The target is a DUF465 domain-containing protein from Rhodanobacteraceae, possibly a single domain of it: MFEEHEKDVESLMQSNSEFRALYYKHRELDSKVHDAEIGVLPIDDVTLHNLKKEKLWAKEKLLQMWAAQGSPPPAA

The starting binder is a nanobody (VHH) of 126 residues: QVQLVESGGGLVQPGGSLRLSCAASGSDFKYSIYGWYRQAPGKQRELVAHILNEANIKYADSVKGRFTISRDNAKNTVYLQMNSLKPEDTAVYYCNEVDLAAILFGGPGSGGYGSWGQGTQVTVSS

Here is the predicted structure of the unmutated complex.
């Protein structure tokens, strides 16, 4: 039963404009990488490589932002 | 591929204690939600507890105050400390892993509930 996790994502989407913007950027990158890999979007290998790197960075940042959501504040 | 190996099950008297372990391999342990589920004969599998980090833990109402979930990131292992065991706790206990990325990017109805172990039997009987 994972419904609360989906609600946590929805709450973060509403309350954190940076998270929301990066989430949609990741979706855009994912779509472009997919289209390039199946031959629908004609781009060169360097451009595709850079898109994949940007997608990975966005993914990692989103995961970091979510994992930090419930953390207690630092003692200091 | 994520692989999960449960251990620590067995036969115990009512009021006794057991500690279940789940060794995980092949996962990004940092961004995974681990859970313990159980299934008694003739019943559906039900959540017992899950954990992302120390600030993000949930228990089923039936086990609150008796069971404690924890994780050791250095050993890639998740534990379920079960105290004050009752005959109603008799079940096969399964470890489960869900990647946060699957939740974020899979969307509603993606069908993925992550990886499951083979289970470990817990029997509470005199």
């Amino acid at each position: 039963m994972f419904e609360e996790h989906e609600k946590d994502v929805e709450s973060l989407m509403q309350s954190n404009s940076e998270f929301r913007a990066l989430y949609y950027k990741h979706r855009e990158l994912d779509s472009k990488v997919h289209d390039a890999e199946i031959g629908v979007l004609p781009i060169d290998d360097v451009t595709l490589h850079n898109l994949k790197k940007e997608k990975l960075w966005a993914k990692e940042k989103l995961l970091q932002m979510w994992a930090a959501q419930g953390s207690p504040p630092p003692a200091a | 591929q994520v692989q999960l190996v449960e251990s620590g099950g067995g036969l115990v008297q009512p009021g006794g204690s057991l500690r279940l372990s789940c060794a995980a391999s092949g996962s990004d342990f940092k961004y995974s939600i681990y859970g313990w589920y159980r299934q008694a004969p003739g019943k559906q599998r039900e959540l017992v507890a899950h954990i992302l980090n120390e600030a993000n833990i949930k228990y089923a109402d039936s086990v609150k105050g008796r069971f404690t979930i924890s994780r050791d990131n250095a050993k890639n292992t998740v534990y379920l400390q079960m105290n004050s065991l009752k005959p109603e706790d008799t079940a096969v206990y399964y470890c489960n892993e869900v990647d946060l990325a699957a939740i974020l990017f899979g969307g509603p109805g993606s069908g993925g509930y992550g990886s499951w172990g083979q289970g470990t039997q817990v029997t509470v009987s005199s």

The site is largely helical, and all three binder loops reach it. In CDR1, Tyr31 lies against target Leu63, Gln64 and Ala67, and Ile33 against target His5. CDR2 makes polar contacts with target Glu4 and the backbone of Ala67. CDR3 sets Leu100, Ile103 and Leu104 around target Trp66, with Phe105 among target Tyr23, His26, Lys59 and Leu62. Numbering runs sequentially along each chain, without an antibody scheme.

Every structure here is a computed model, and every outcome a prediction rather than a measurement. Each design is made from the best one so far, the template, and compared with it.

It is through I33M that the binder is first modified, and its predicted affinity falls. The branched Ile33 rests on target His5, whereas the longer, more flexible methionine yields no reliable model of the complex, so no particular contact can be blamed. The starting binder remains the template.

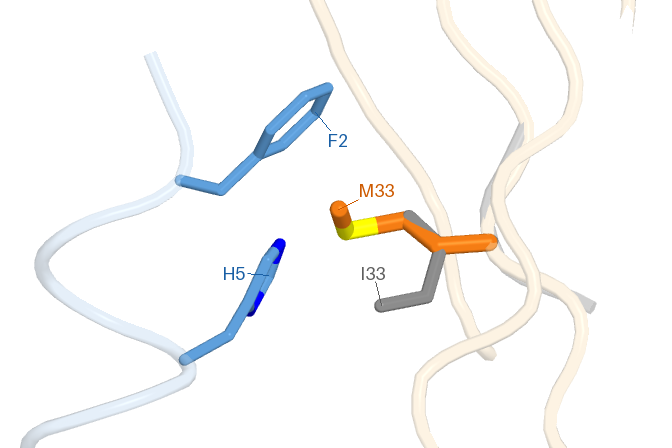
I33M is laid onto the template's pose, with the old side chain in gray, the new one in orange, and target Phe2 and His5 in blue. Throughout, dashed lines are the polar contacts of just the one model drawn; the description keeps to bonds found in a majority of the models.

Once K30F is introduced, the nanobody is predicted to become a tighter binder. Lys30 in CDR1 has no stable partner, and phenylalanine only grazes target Ala67. The benefit may be indirect: binder Asn53 and Asn56 gain hydrogen bonds to the backbone of target Gln69, and binder Leu100 reaches Ala67, although binder Phe105 leaves target Tyr23. K30F is carried forward.

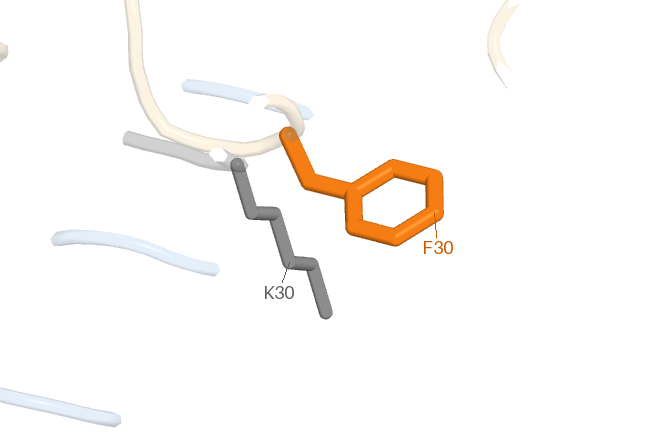
K30F is shown with no target residue close enough to be drawn.

When it comes to A101L/F105M, modelled binding gets far worse. In the template, Ala101 touches target Leu63, and Phe105 sits among target His26, Lys59, Leu62 and Leu63. The variant cannot be placed with confidence. Crowding at 101 and loss of the ring at 105 are both plausible causes, and this design cannot separate them.

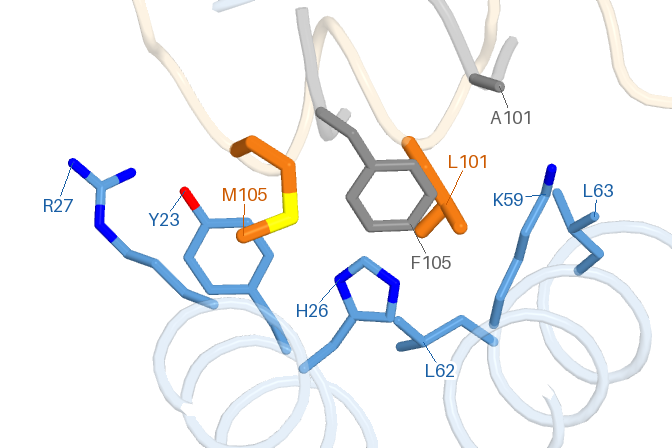
A101L/F105M is shown with target Tyr23, His26, Arg27, Lys59, Leu62 and Leu63.

With the G114D variant, binding is expected to stay level with the template. Gly114 in CDR3 only brushes target Phe2. Aspartate makes fuller contact with that ring, and binder Tyr31 gains a hydrogen bond to target Glu60. A carboxylate is a poor partner for a nonpolar surface, which may offset the gains. The template keeps glycine.

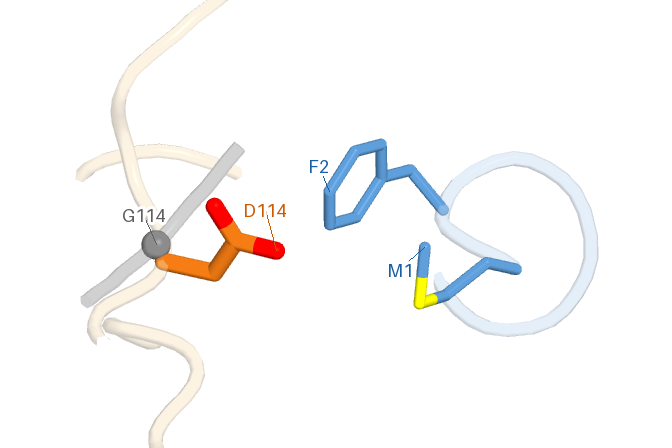
G114D is shown beside target Met1 and Phe2.

The binder is modified through I33M again, now with Phe30 present, and its predicted affinity falls. Methionine meets target His5 just as isoleucine does, but binder His50 loses its own contact with that histidine. In this setting the longer chain seems to disturb a neighbor without finding a new partner, and Ile33 stays.

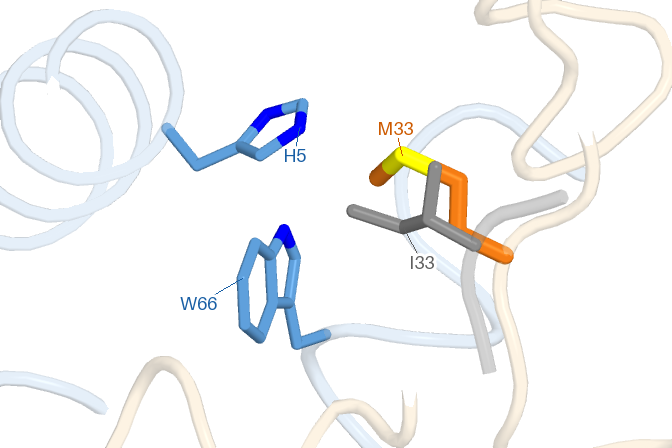
I33M is shown with target His5 and Trp66.

Once L100M is introduced, the modelled complex becomes tighter. Both side chains lie against target Trp66 and Ala67, so the differences are nearby: binder Ile33 now reaches target Trp66, binder Val98 reaches target His5, and binder Leu104 reaches target Leu63. Unbranched methionine may let the surrounding hydrophobic residues settle more closely. L100M joins the template.

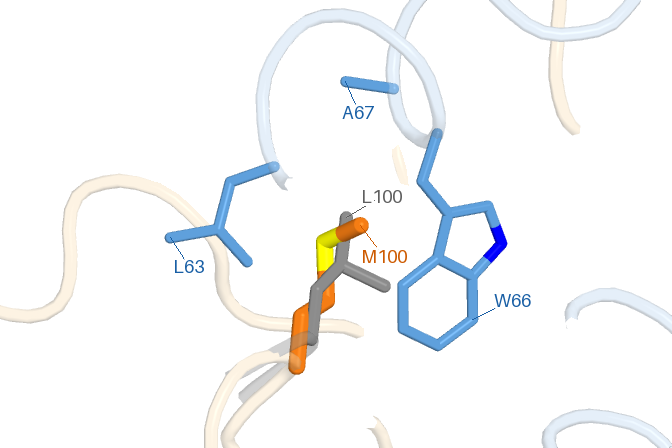
L100M is shown with target Leu63, Trp66 and Ala67.

Now, when it comes to M100D/F105L, predicted binding gets much worse. The template's Met100 covers target Trp66 and Ala67, and its Phe105 meets target His26, Lys59 and Leu62. The variant has no dependable bound arrangement. Burying a charge against tryptophan is probably costly, and so may be shrinking the aromatic side chain, but neither effect is isolated.

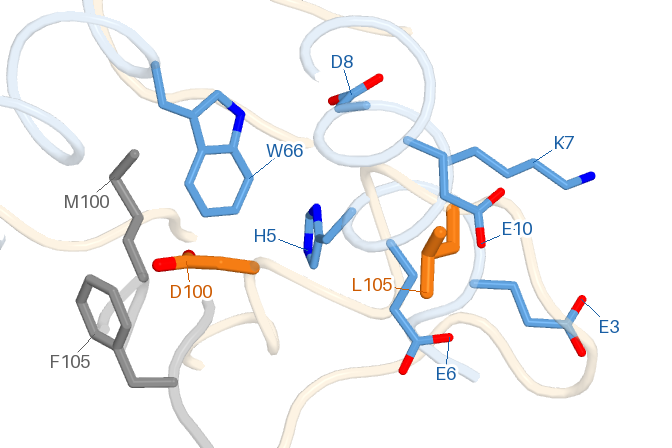
M100D/F105L is laid onto the template's pose, with target residues including His5, Glu6, Asp8 and Trp66.

With F105Q alone, binding is expected to decrease sharply relative to the template. The binder's ring lies against target His26, Lys59 and Leu62, and with glutamine no trustworthy complex emerges. Here the loss belongs to a single position. The likely reason is that a flexible, polar amide cannot replace a broad nonpolar face. Phe105 stays.

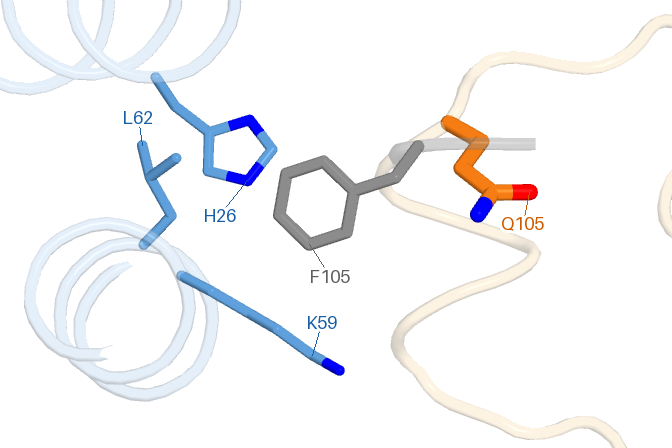
F105Q is laid onto the template's pose near target His26, Lys59 and Leu62.

It is through I33Q that the binder is next modified, and its computed affinity holds steady. Isoleucine's packing against target His5 and Trp66 gives way to a hydrogen bond with Trp66. Binder Leu52 shifts from target Ala67 to Gln69, while binder Val98 and Ile103 lose target His5 and Glu6, respectively. The polar gain appears to balance the lost packing, and the template is unchanged.

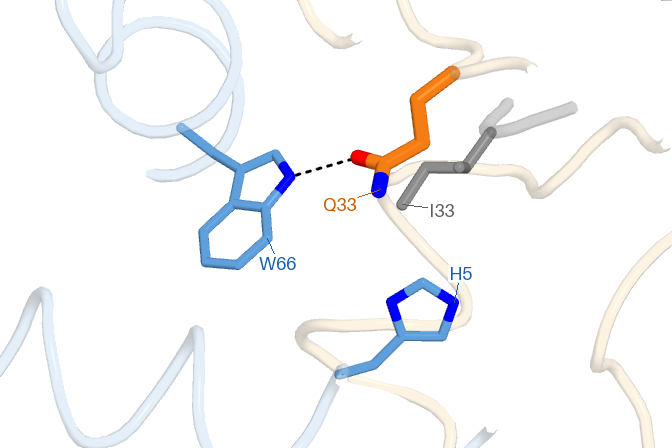
I33Q is shown with target His5 and Trp66.

Once L52K/D99S is introduced, the nanobody is predicted to bind more tightly. Leu52 in CDR2 simply rests on target Ala67. Lysine forms a salt bridge with target Asp8, lies along target Trp66 and donates a hydrogen bond to its backbone, using both its hydrocarbon stem and its charged tip. Binder Lys58 also gains a salt bridge to target Glu4, and contacts around target Phe2 rearrange. Binder position 99 has no lasting contact before or after, but it could influence the shape of CDR3, so the credit goes to the pair. Both mutations are carried forward.

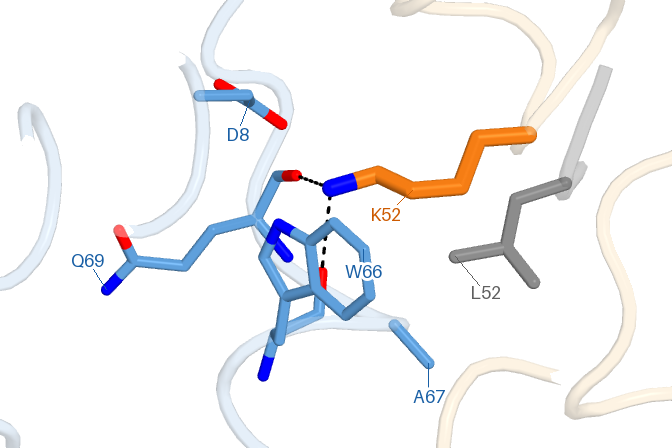
L52K is shown with target Asp8, Trp66, Ala67 and Gln69.

As for L104F, modelled binding gets far worse. Binder Leu104 nestles among target Val9, Leu62, Leu63 and Trp66, and the phenylalanine variant cannot be positioned reliably. Both residues are hydrophobic, so the trouble is probably shape, with too little room for a rigid ring. Leucine is retained.

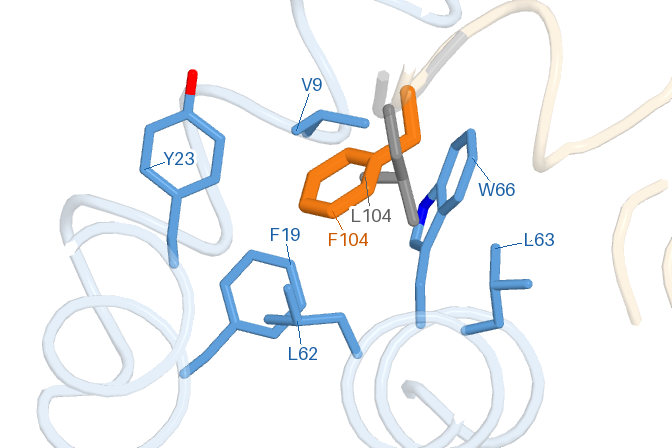
L104F is shown among target Val9, Phe19, Tyr23, Leu62, Leu63 and Trp66.

Once the Y31F variant is considered, binding is expected to match that of the template. Either ring covers target Leu63, Gln64 and Ala67, which suggests that the hydroxyl contributes little here. The template keeps Tyr31.

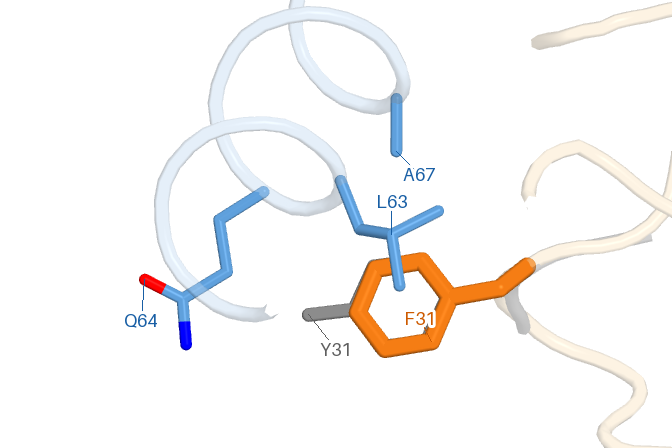
Y31F is shown against target Leu63, Gln64 and Ala67.

The binder is modified through M100I, and its predicted affinity drops. Isoleucine keeps target Trp66 but trades Ala67 for Leu63. Despite some new contacts elsewhere, binder Lys52 loses its salt bridge to target Asp8, and binder Ile103 leaves target Phe2 and Trp66. Since leucine also trails methionine, branching may fit this position poorly. Met100 stays.

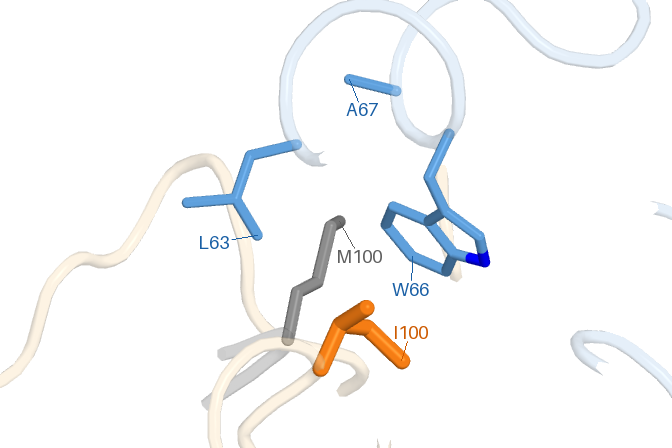
M100I is shown with target Leu63, Trp66 and Ala67.

Once F30L is introduced, the nanobody is predicted to be neither a tighter nor a weaker binder. The faint contact of Phe30 with target Ala67 disappears, as does that of binder Tyr37 with target Met1. The earlier gain at position 30 therefore seems not to need a ring, and may come from replacing lysine with something nonpolar. Phe30 remains.

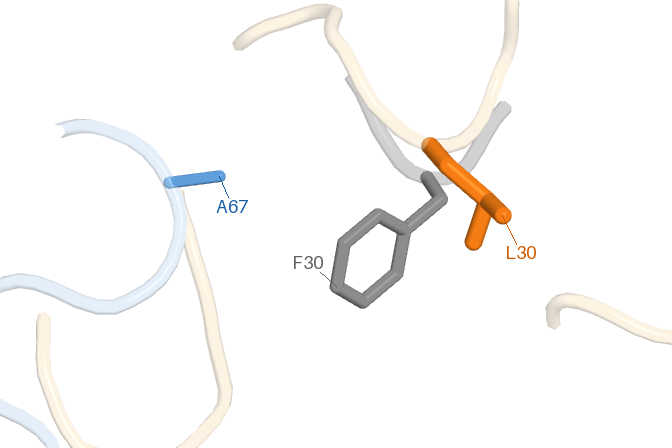
F30L is shown near target Ala67.

When it comes to I33T, computed binding gets worse. Binder Ile33 lies against both target His5 and Trp66, whereas threonine only just reaches His5. Binder Lys58 takes over the salt bridge to target Asp8 from Lys52, binder Ile103 leaves target Phe2, and the backbone of binder Leu104 gains a hydrogen bond to target Tyr23. Threonine is probably too short either to pack like isoleucine or to bond with Trp66 as glutamine does. The template keeps Ile33.

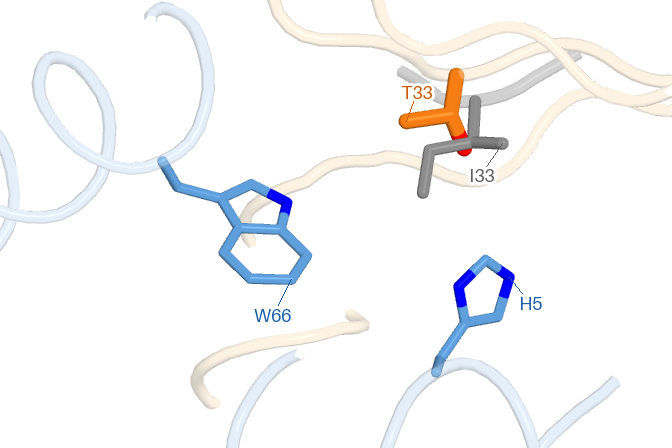
I33T is shown with target His5 and Trp66.

With the Y113R variant, binding is expected to stay level with the template. In this template Tyr113 of CDR3 has no consistent partner, and arginine only skims target Phe2. Tolerance of such different chemistry suggests a position at the rim of the interface. The mutation is not kept.

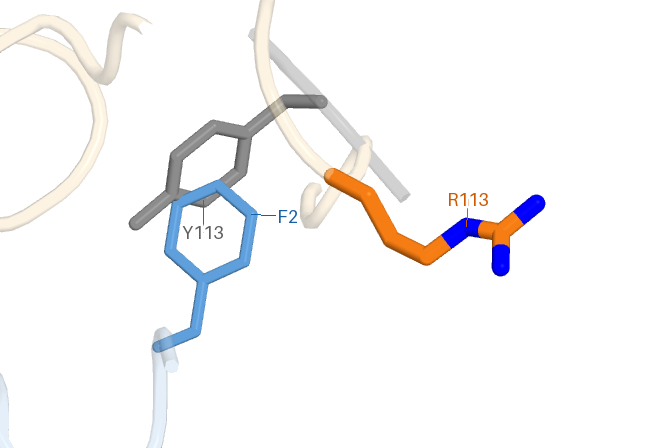
Y113R is shown near target Phe2.

It is through I33M that the current template is modified, and its predicted affinity rises. Methionine touches target His5 and Trp66, as isoleucine does here. Binder Lys52 gains contact with target Ala67, while binder Tyr37 and Lys58 lose packing against target Met1 and Glu4, respectively. Since this mutation was last tried, the template has acquired L100M and L52K/D99S, and Met33 now reaches Trp66 without costing binder His50 its contact. Those altered surroundings may explain the reversal. I33M is carried forward.

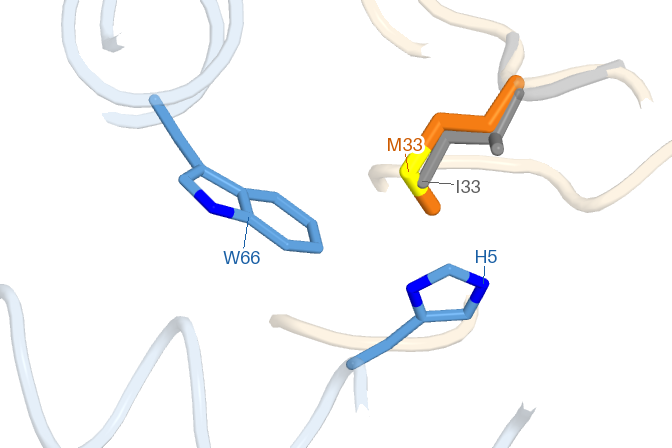
I33M is shown beside target His5 and Trp66.

Once Y31W is introduced, the nanobody is predicted to become a far weaker binder. Tryptophan keeps target Leu63 and Gln64 but loses Ala67. Binder Lys52 and Asn53 lose their hydrogen bonds to the backbone of target Gln69, and binder His50 leaves target His5. The bulkier ring may shift the binder enough to loosen CDR2. Tyr31 stays.

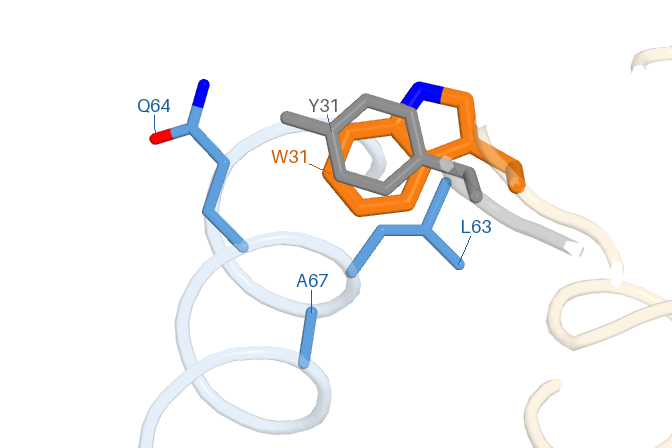
Y31W is shown with target Leu63, Gln64 and Ala67.

Now, when it comes to Y31L, modelled binding gets worse. Leucine holds only target Leu63, giving up Gln64 and Ala67. Binder Phe30 and Ala101 pick up target Ala67 and Leu63, respectively, apparently without making up the difference. A six-membered aromatic ring seems the best size for this patch, and the template stands.

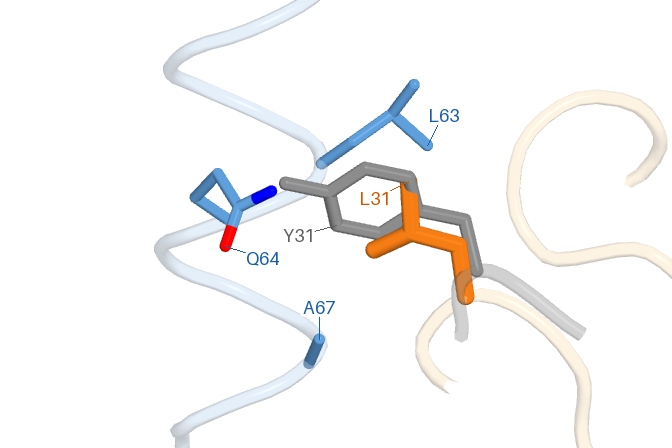
Y31L is shown with target Leu63, Gln64 and Ala67.

The best design overall carries K30F/I33M/L52K/D99S/L100M, has a confidently modelled interface, and is predicted to bind far better than the start: QVQLVESGGGLVQPGGSLRLSCAASGSDFFYSMYGWYRQAPGKQRELVAHIKNEANIKYADSVKGRFTISRDNAKNTVYLQMNSLKPEDTAVYYCNEVSMAAILFGGPGSGGYGSWGQGTQVTVSS

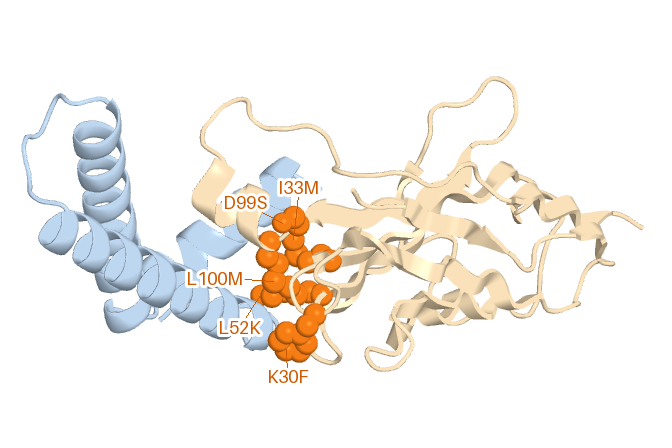
The whole final complex is shown with the target in pale blue, the binder in pale orange, and the side chains that differ from the start as orange spheres.

The predictions favor a binder that surrounds target Trp66 with closely fitted hydrophobic side chains: Met100, Ile103, Leu104 and, once the other retained mutations are present, Met33. They also favor phenylalanine at binder position 105, against target His26, Lys59, Leu62 and Leu63, and tyrosine or phenylalanine at 31, across target Leu63, Gln64 and Ala67. CDR2 supplies the polar contacts, with Lys52 and Lys58 pairing with target Asp8 and Glu4, and Lys52 and Asn53 bonding to the target backbone from Trp66 to Gln69. At the binder's edge, position 30 accepts phenylalanine or leucine, and 113 and 114 tolerate the charged residues tried.

The choices to avoid in the binder, according to these predictions, are a polar replacement for Phe105, a ring at 104, tryptophan or leucine at 31, a short polar side chain at 33, and branching or, less certainly, a negative charge at 100.